Fitting a minibinder to an adenine-specific DNA methyltransferase

The surface we are looking at was a largely hydrophobic stretch of strands and loops, edged with charged side chains, on a site-specific DNA-methyltransferase (adenine-specific). A 94-residue minibinder covered it with its own strands and loops. All structures and outcomes here came from computer predictions, and none was measured.

The target sequence: MDVNDTVDAVGFDFIQAPTVECKYFIDDKKGQLELGRGTKDCVIKIEKFESKIISRKPLEFANLETLSMVMLDYDFNGEAFDLDEVFYAEELKKNGYEVRFAEDKVKRQIMVIYIDIFGNEKREIKILSDFNGKRKKVLEK

The starting binder: MRFIFDELRVKNGASVATALDEDDPDKIMKVVYDKKKNKILKLFFFDKDTGEILLVNEEFLLGNGDRIFKVKAGDYDIILDYIAKKKKLVVDMS

Each candidate carried several substitutions and was compared with the template, the best binder up to that point.

We begin with E7V+F44W+E59D, which was predicted to bind far less avidly than the starting template. No reliable placement emerged. Binder Phe44 had rested against target Ser68, Ile115, Ile117, Phe118 and Gly119, where tryptophan may have been too bulky, though the other substitutions could have contributed.

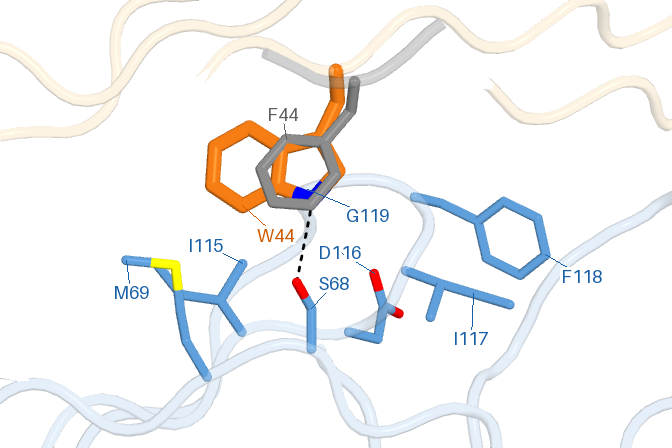
F44W beside target Ile115, Ile117 and Phe118, with the old side chain gray, the new one orange and target residues blue. Each close-up shows one of several predicted models, with close polar atoms joined by dashes; the text follows the consensus of the predictions, so the two can differ.

For S15A+K48P+L55Q, the prediction was an improvement. Binder Ala15 settled against target Met71, which serine had only grazed. Pro48 traded target Phe12 for Ser55 and kept the backbone hydrogen bond to Arg56. Gln55 still touched target Ile117 and added a hydrogen bond to Ser68, plausibly suiting a spot where polar and greasy groups met. This became the template.

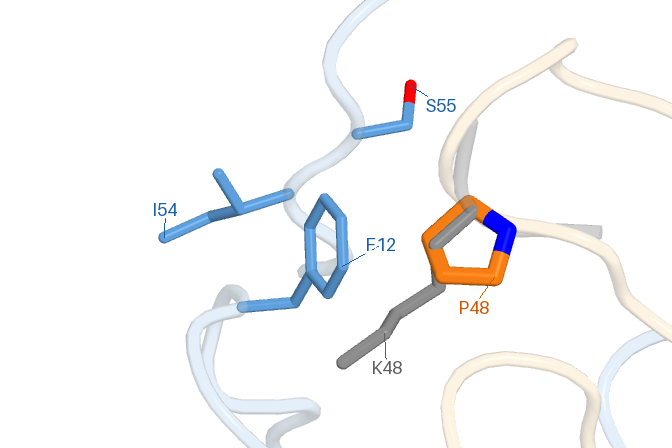
K48P beside target Phe12, Ile54 and Ser55.

With V10I+G13E+P48F+D49N, the binder was modelled to hold on about as tightly as the template, which stayed. Its Phe48 reached target Phe14 and Ile54, but Asn49 swapped a salt bridge to Arg56 for a hydrogen bond, and Glu13 lost glycine's backbone bond to Arg123. Gains and losses may have cancelled.

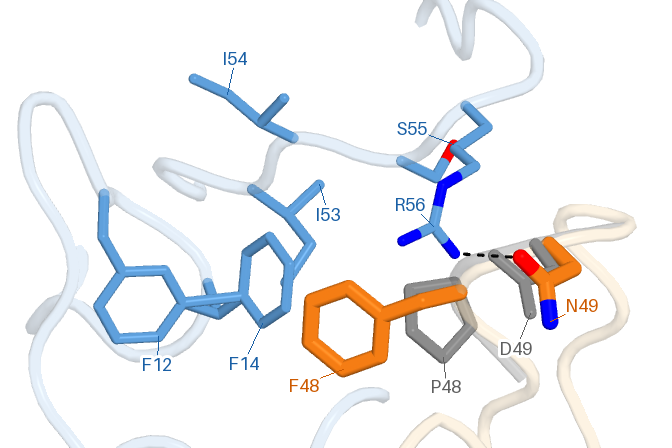
P48F and D49N near target Phe14, Ile54 and Arg56.

Swapping in A15G+V16I+P25G+P48Y left predicted binding level, and the template stood. Binder Gly15, lacking a methyl group, lost target Met71, while Ile16 added Ile115 and Tyr48 reached Phe14. The backbone bond to target Arg56 again survived an aromatic replacement.

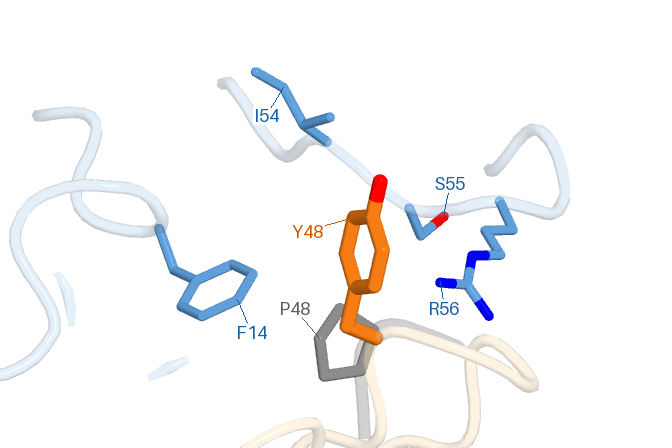
P48Y near target Phe14, Ser55 and Arg56.

Modelling D26E+F44L+F46N suggested unchanged binding, so nothing was adopted. Binder Leu44 kept only target Ile117, and Asn46 only Phe118. Binder Lys42 gained a bond to the backbone of target Ser68, but the contacts did not really explain why losing both rings cost so little.

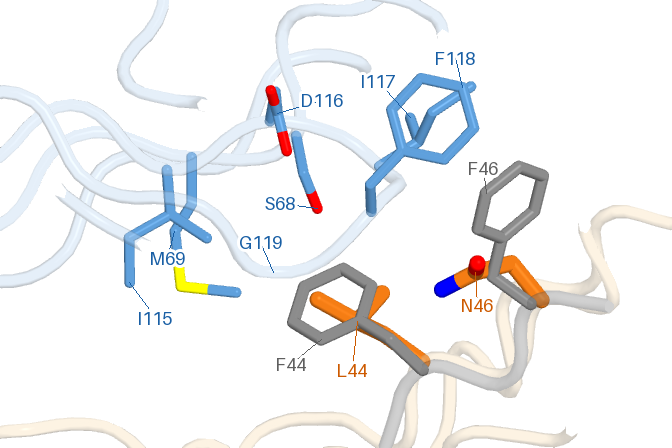
F44L and F46N near target Ile115, Ile117 and Phe118.

For K36A+L41Y+K42E, binding probably persisted unchanged, as did the template. Binder Ala36 gave up salt bridges to target Asp82 and Asp84, and Glu42 lost the hydrogen bond to Ser68. Tyr41 packed against target Leu83 and Val86 instead of Met69. Exposed salt bridges compete with water, which may have made these ones dispensable.

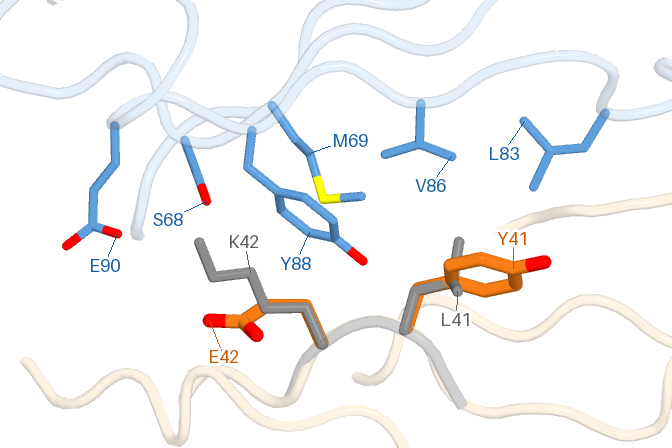
L41Y and K42E near target Met69, Leu83 and Val86.

The binder with V16I+D26G+K30R+I53P was expected to bind much less avidly, and was dropped. It shifted on the target. Arg30 bonded to the backbone of target Phe118 in place of lysine's contacts with Gly119 and Asn120, and Pro53 lost Phe61 and Ile117. Proline lacks a backbone hydrogen-bond donor and may have disturbed its strand.

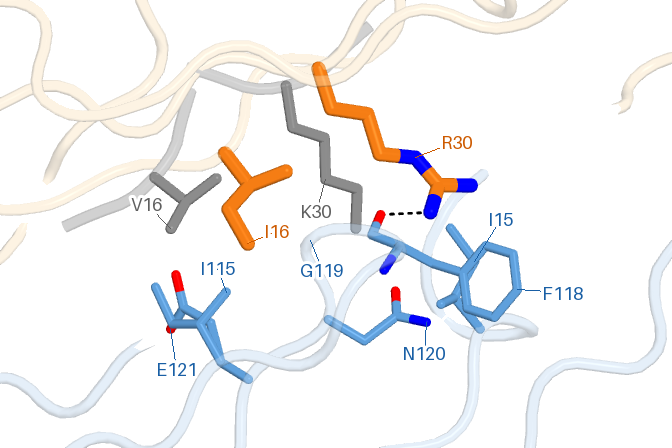
K30R and V16I near target Phe118, Asn120 and Glu121.

The computed verdict on N12E+A14S+I53V+I79T was an improvement. Binder Ser14 formed a hydrogen bond to target Glu121, as did the backbone of Ala15, perhaps securing that loop. Glu12 lay against target Glu79 despite their like charges. Val53 kept target Ile117 and Phe118 but lost Phe61, and Thr79 made no lasting contact. All four substitutions entered the template, with none individually credited.

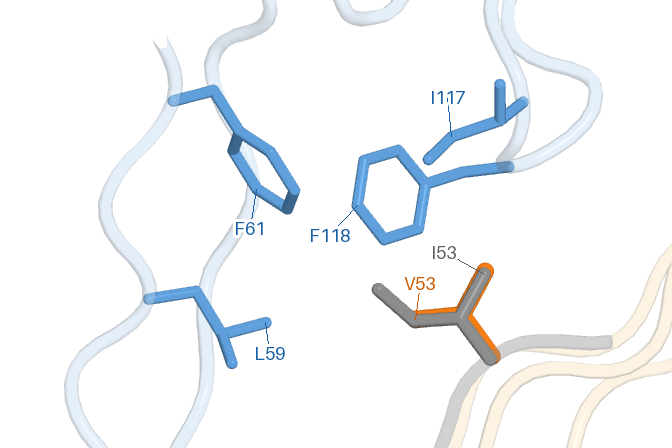
I53V near target Phe61, Ile117 and Phe118.

With L41V+F44Y+F46L+Q55H, the predicted grip was far looser, and the template remained. Binder Val41 lost target Met69, Tyr44 lost Ile115 while bonding to Ser68, and Leu46 lost Leu59. His55 bonded to the backbone of target Ile117 instead of Ser68. Since both phenylalanines had been replaced before without penalty, the loss of their packing alone seemed an insufficient explanation.

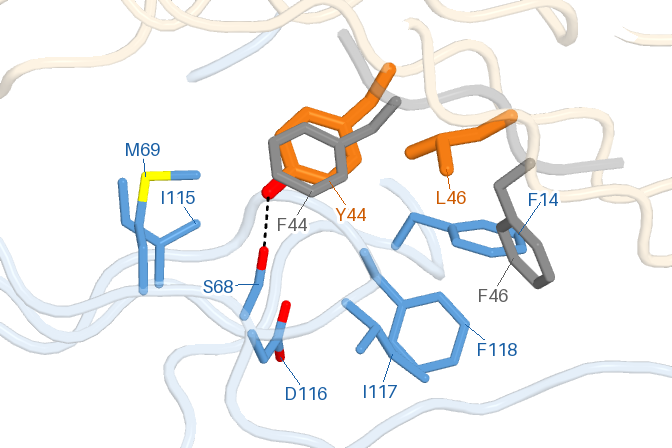
F44Y and F46L near target Ser68, Ile115 and Phe118.

Swapping in F5Y+D6N+R9K gave predicted binding much like the template's, and it was not taken up. None of these binder positions held a steady contact before or after, so the interface presumably felt little difference.

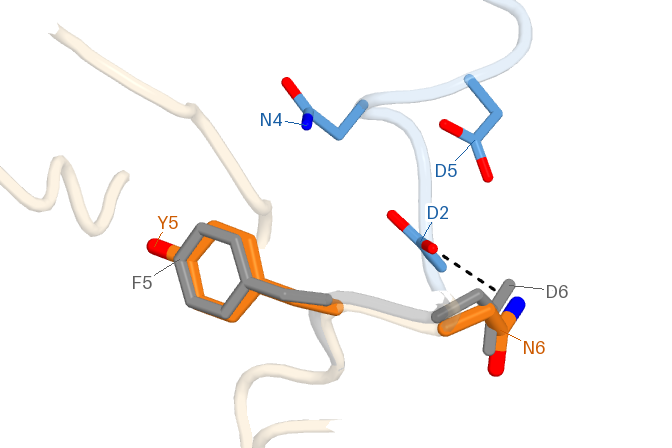
D6N and F5Y with target Asp2, Asn4 and Asp5.

Modelling V16I+F46L+P48N+D49W suggested poorer binding, and it was set aside. Binder Ile16 added packing on target Ile115 and Gly119, and Trp49 stayed against Arg56. However, Leu46 lost target Leu59, and Asn48 lost the backbone bonds to Ser55 and Arg56, possibly loosening that edge of the interface.

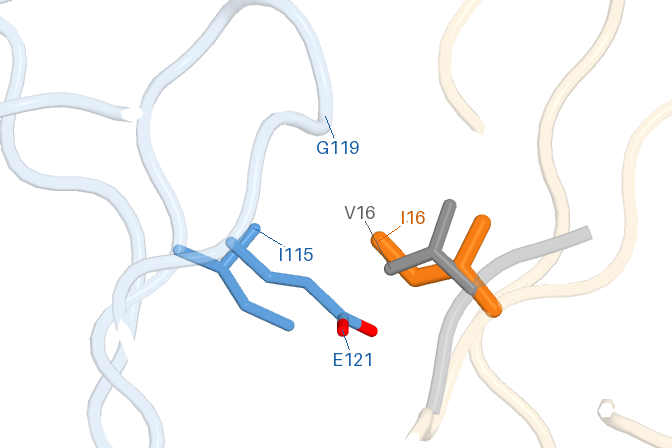
V16I beside target Ile115, Gly119 and Glu121.

For S14N+K42E+Q55D+E59L, binding probably deteriorated sharply, so the template held. Binder Asn14 moved its hydrogen bond from target Glu121 to Arg123. Glu42 lost its bond to target Ser68, Asp55 lost Ile117, and Leu59 could not bond to Tyr88. K42E had been tolerated earlier, but a second new carboxylate near target Ser68 may have brought repulsion.

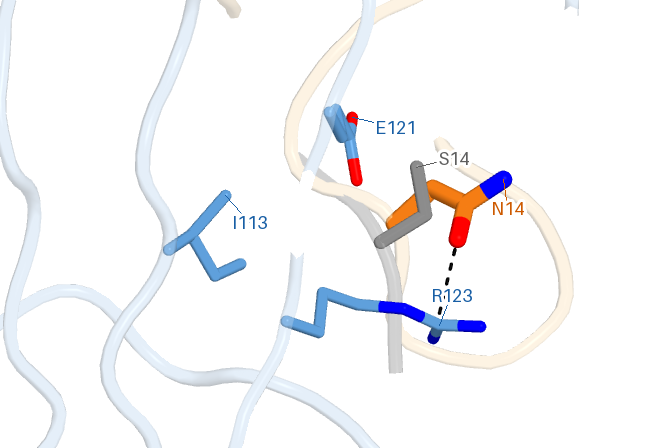
S14N beside target Ile113, Glu121 and Arg123.

The binder with E12V+V16I+P48E was predicted to bind less avidly, and was not kept. Its Val12 removed the like-charge pairing with target Glu79, Ile16 added Ile115, and Glu48 preserved the backbone bonds to Ser55 and Arg56. These contacts did not account for the decline.

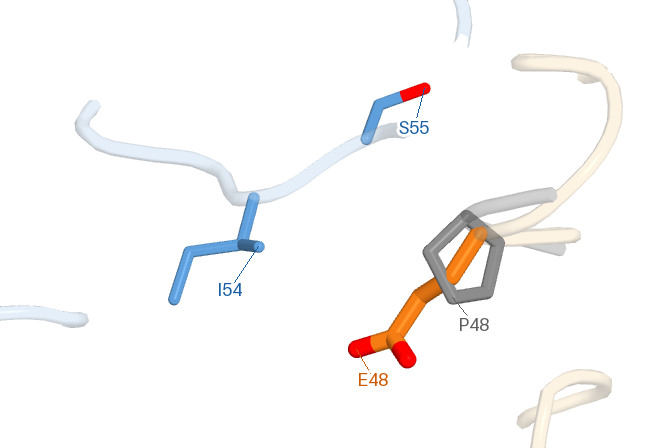
P48E beside target Ile54 and Ser55.

For S14N+F46Q+D49L+V53A, the forecast was a setback, leaving the template in place. Binder Asn14 lost its bond to target Glu121, as did the backbones of Ala15 and Val16. Gln46 lost target Leu59, Leu49 left Arg56, and the smaller Ala53 no longer reached Ile117. The binder had apparently loosened in several places at once.

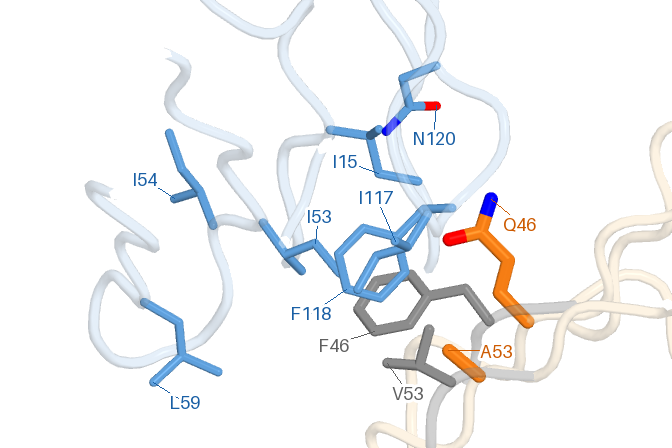
F46Q and V53A near target Leu59, Ile117 and Phe118.

With V16A+K30R+L41V, modelled binding was looser, and the template stayed. Binder Arg30 kept lysine's contacts and added a bond to the backbone of target Phe118. But Ala16 stopped packing against target Glu121, Val41 only skimmed Met69, and the unchanged Val32 lost Met69 and Ile115. Thinner packing probably outweighed the extra bond.

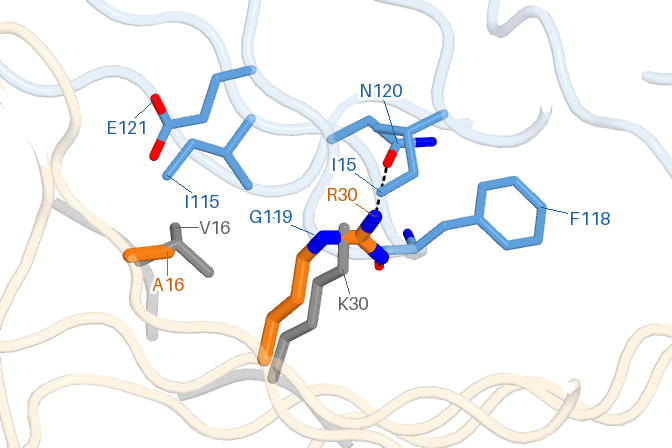
K30R and V16A near target Phe118, Asn120 and Glu121.

Swapping in S14V+A15T+L41F+F46L produced a much weaker predicted binder, which was discarded. Its Val14 traded the bond to target Glu121 for packing on Met71, Phe81 and Leu83, while Thr15 lost steady contact and the loop released Glu79. Phe41 gained packing and Leu46 lost target Leu59. The new hydrophobic contacts may have come at the price of a displaced loop.

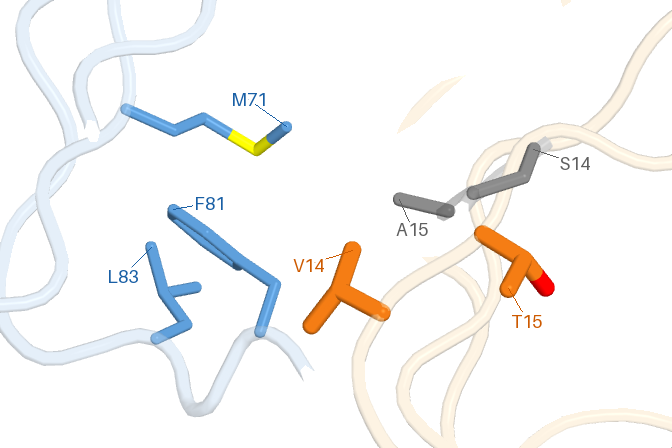
S14V and A15T near target Met71, Phe81 and Leu83, with the old binder laid onto the new pose.

Modelling K30V+L41E+P48F+G51N suggested far poorer binding, and the template was retained. With no dependable pose, explanations were tentative. Binder Val30 could not reproduce lysine's hydrogen bond to target Asn120, and Glu41 put a charge where leucine had touched Met69. P48F had been tolerated before, making it a less likely cause.

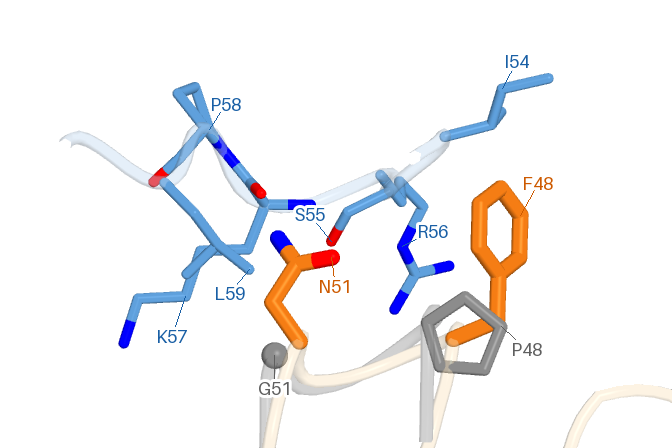
P48F and G51N near target Ser55, Arg56 and Leu59, with the variant laid onto the earlier design's pose.

For D34S+L41A+K42D+D49S, binding probably deteriorated a great deal, and the candidate was dropped. Binder Ser34 kept target Leu83, but Ala41 lost Met69, Asp42 lost the bond to Ser68, and Ser49 hardly reached Arg56. Binder Val32 again lost target Met69 and Ile115, hinting that shrinking its neighbours had unsettled the hydrophobic centre.

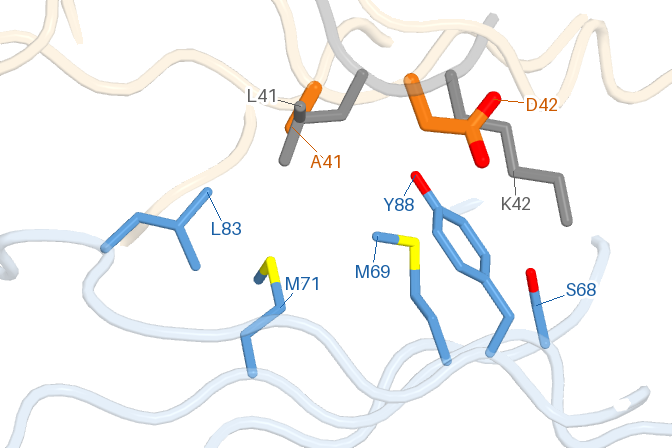
K42D and L41A near target Ser68, Met69 and Tyr88.

The binder with A15M+K36N+E59K was expected to bind about as avidly as the template, which stayed. Its Met15 extended alanine's packing to target Leu83 and Ile113. Asn36 replaced lysine's contacts with a hydrogen bond to target Asp82, and Lys59 leaned on Tyr88 instead of bonding to it. Extra packing may have offset the polar losses.

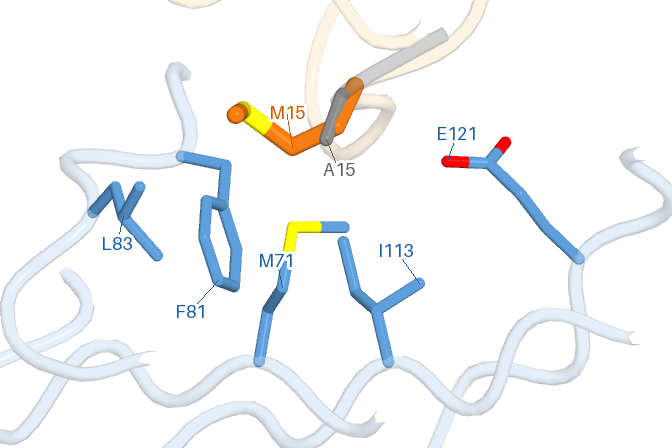
A15M among target Met71, Phe81, Leu83 and Ile113.

The best design overall therefore combined S15A+K48P+L55Q with N12E+A14S+I53V+I79T. It was predicted to bind better than the starting binder, with a confidently modelled interface.

Its sequence: MRFIFDELRVKEGSAVATALDEDDPDKIMKVVYDKKKNKILKLFFFDPDTGEVLQVNEEFLLGNGDRIFKVKAGDYDITLDYIAKKKKLVVDMS

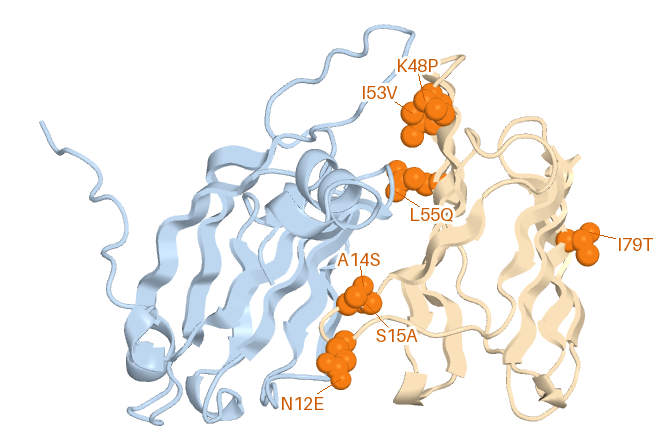
The final complex, with the target pale blue, the binder pale orange and side chains that differ from the start as orange spheres.

So what did this target want? Because substitutions came in groups, the answers remained inferences. The predictions favored hydrophobic cover over target Met69, Met71, Ile115, Ile117 and Phe118, supplied by binder Val32, Leu41, Phe44, Phe46 and a branched residue at 53. Around it they favored well-placed hydrogen bonds: binder Ser14 and the backbones of Ala15 and Val16 to target Glu121, Lys30 to Asn120, Gln55 to Ser68, and the backbone of Pro48 to Ser55 and Arg56.

There seemed to be room for glycine or methionine at binder position 15, an aromatic ring at 48, and even leucine and asparagine together at 44 and 46. The salt bridges of binder Lys36 appeared optional.

The predictions argued against combinations that put small or acidic residues at binder position 41, proline or alanine at 53, or larger rings at 44, and against those that replaced Ser14, Lys30 or Gln55. They favored keeping the hydrophobic centre covered and its bordering loops anchored over simply adding contacts.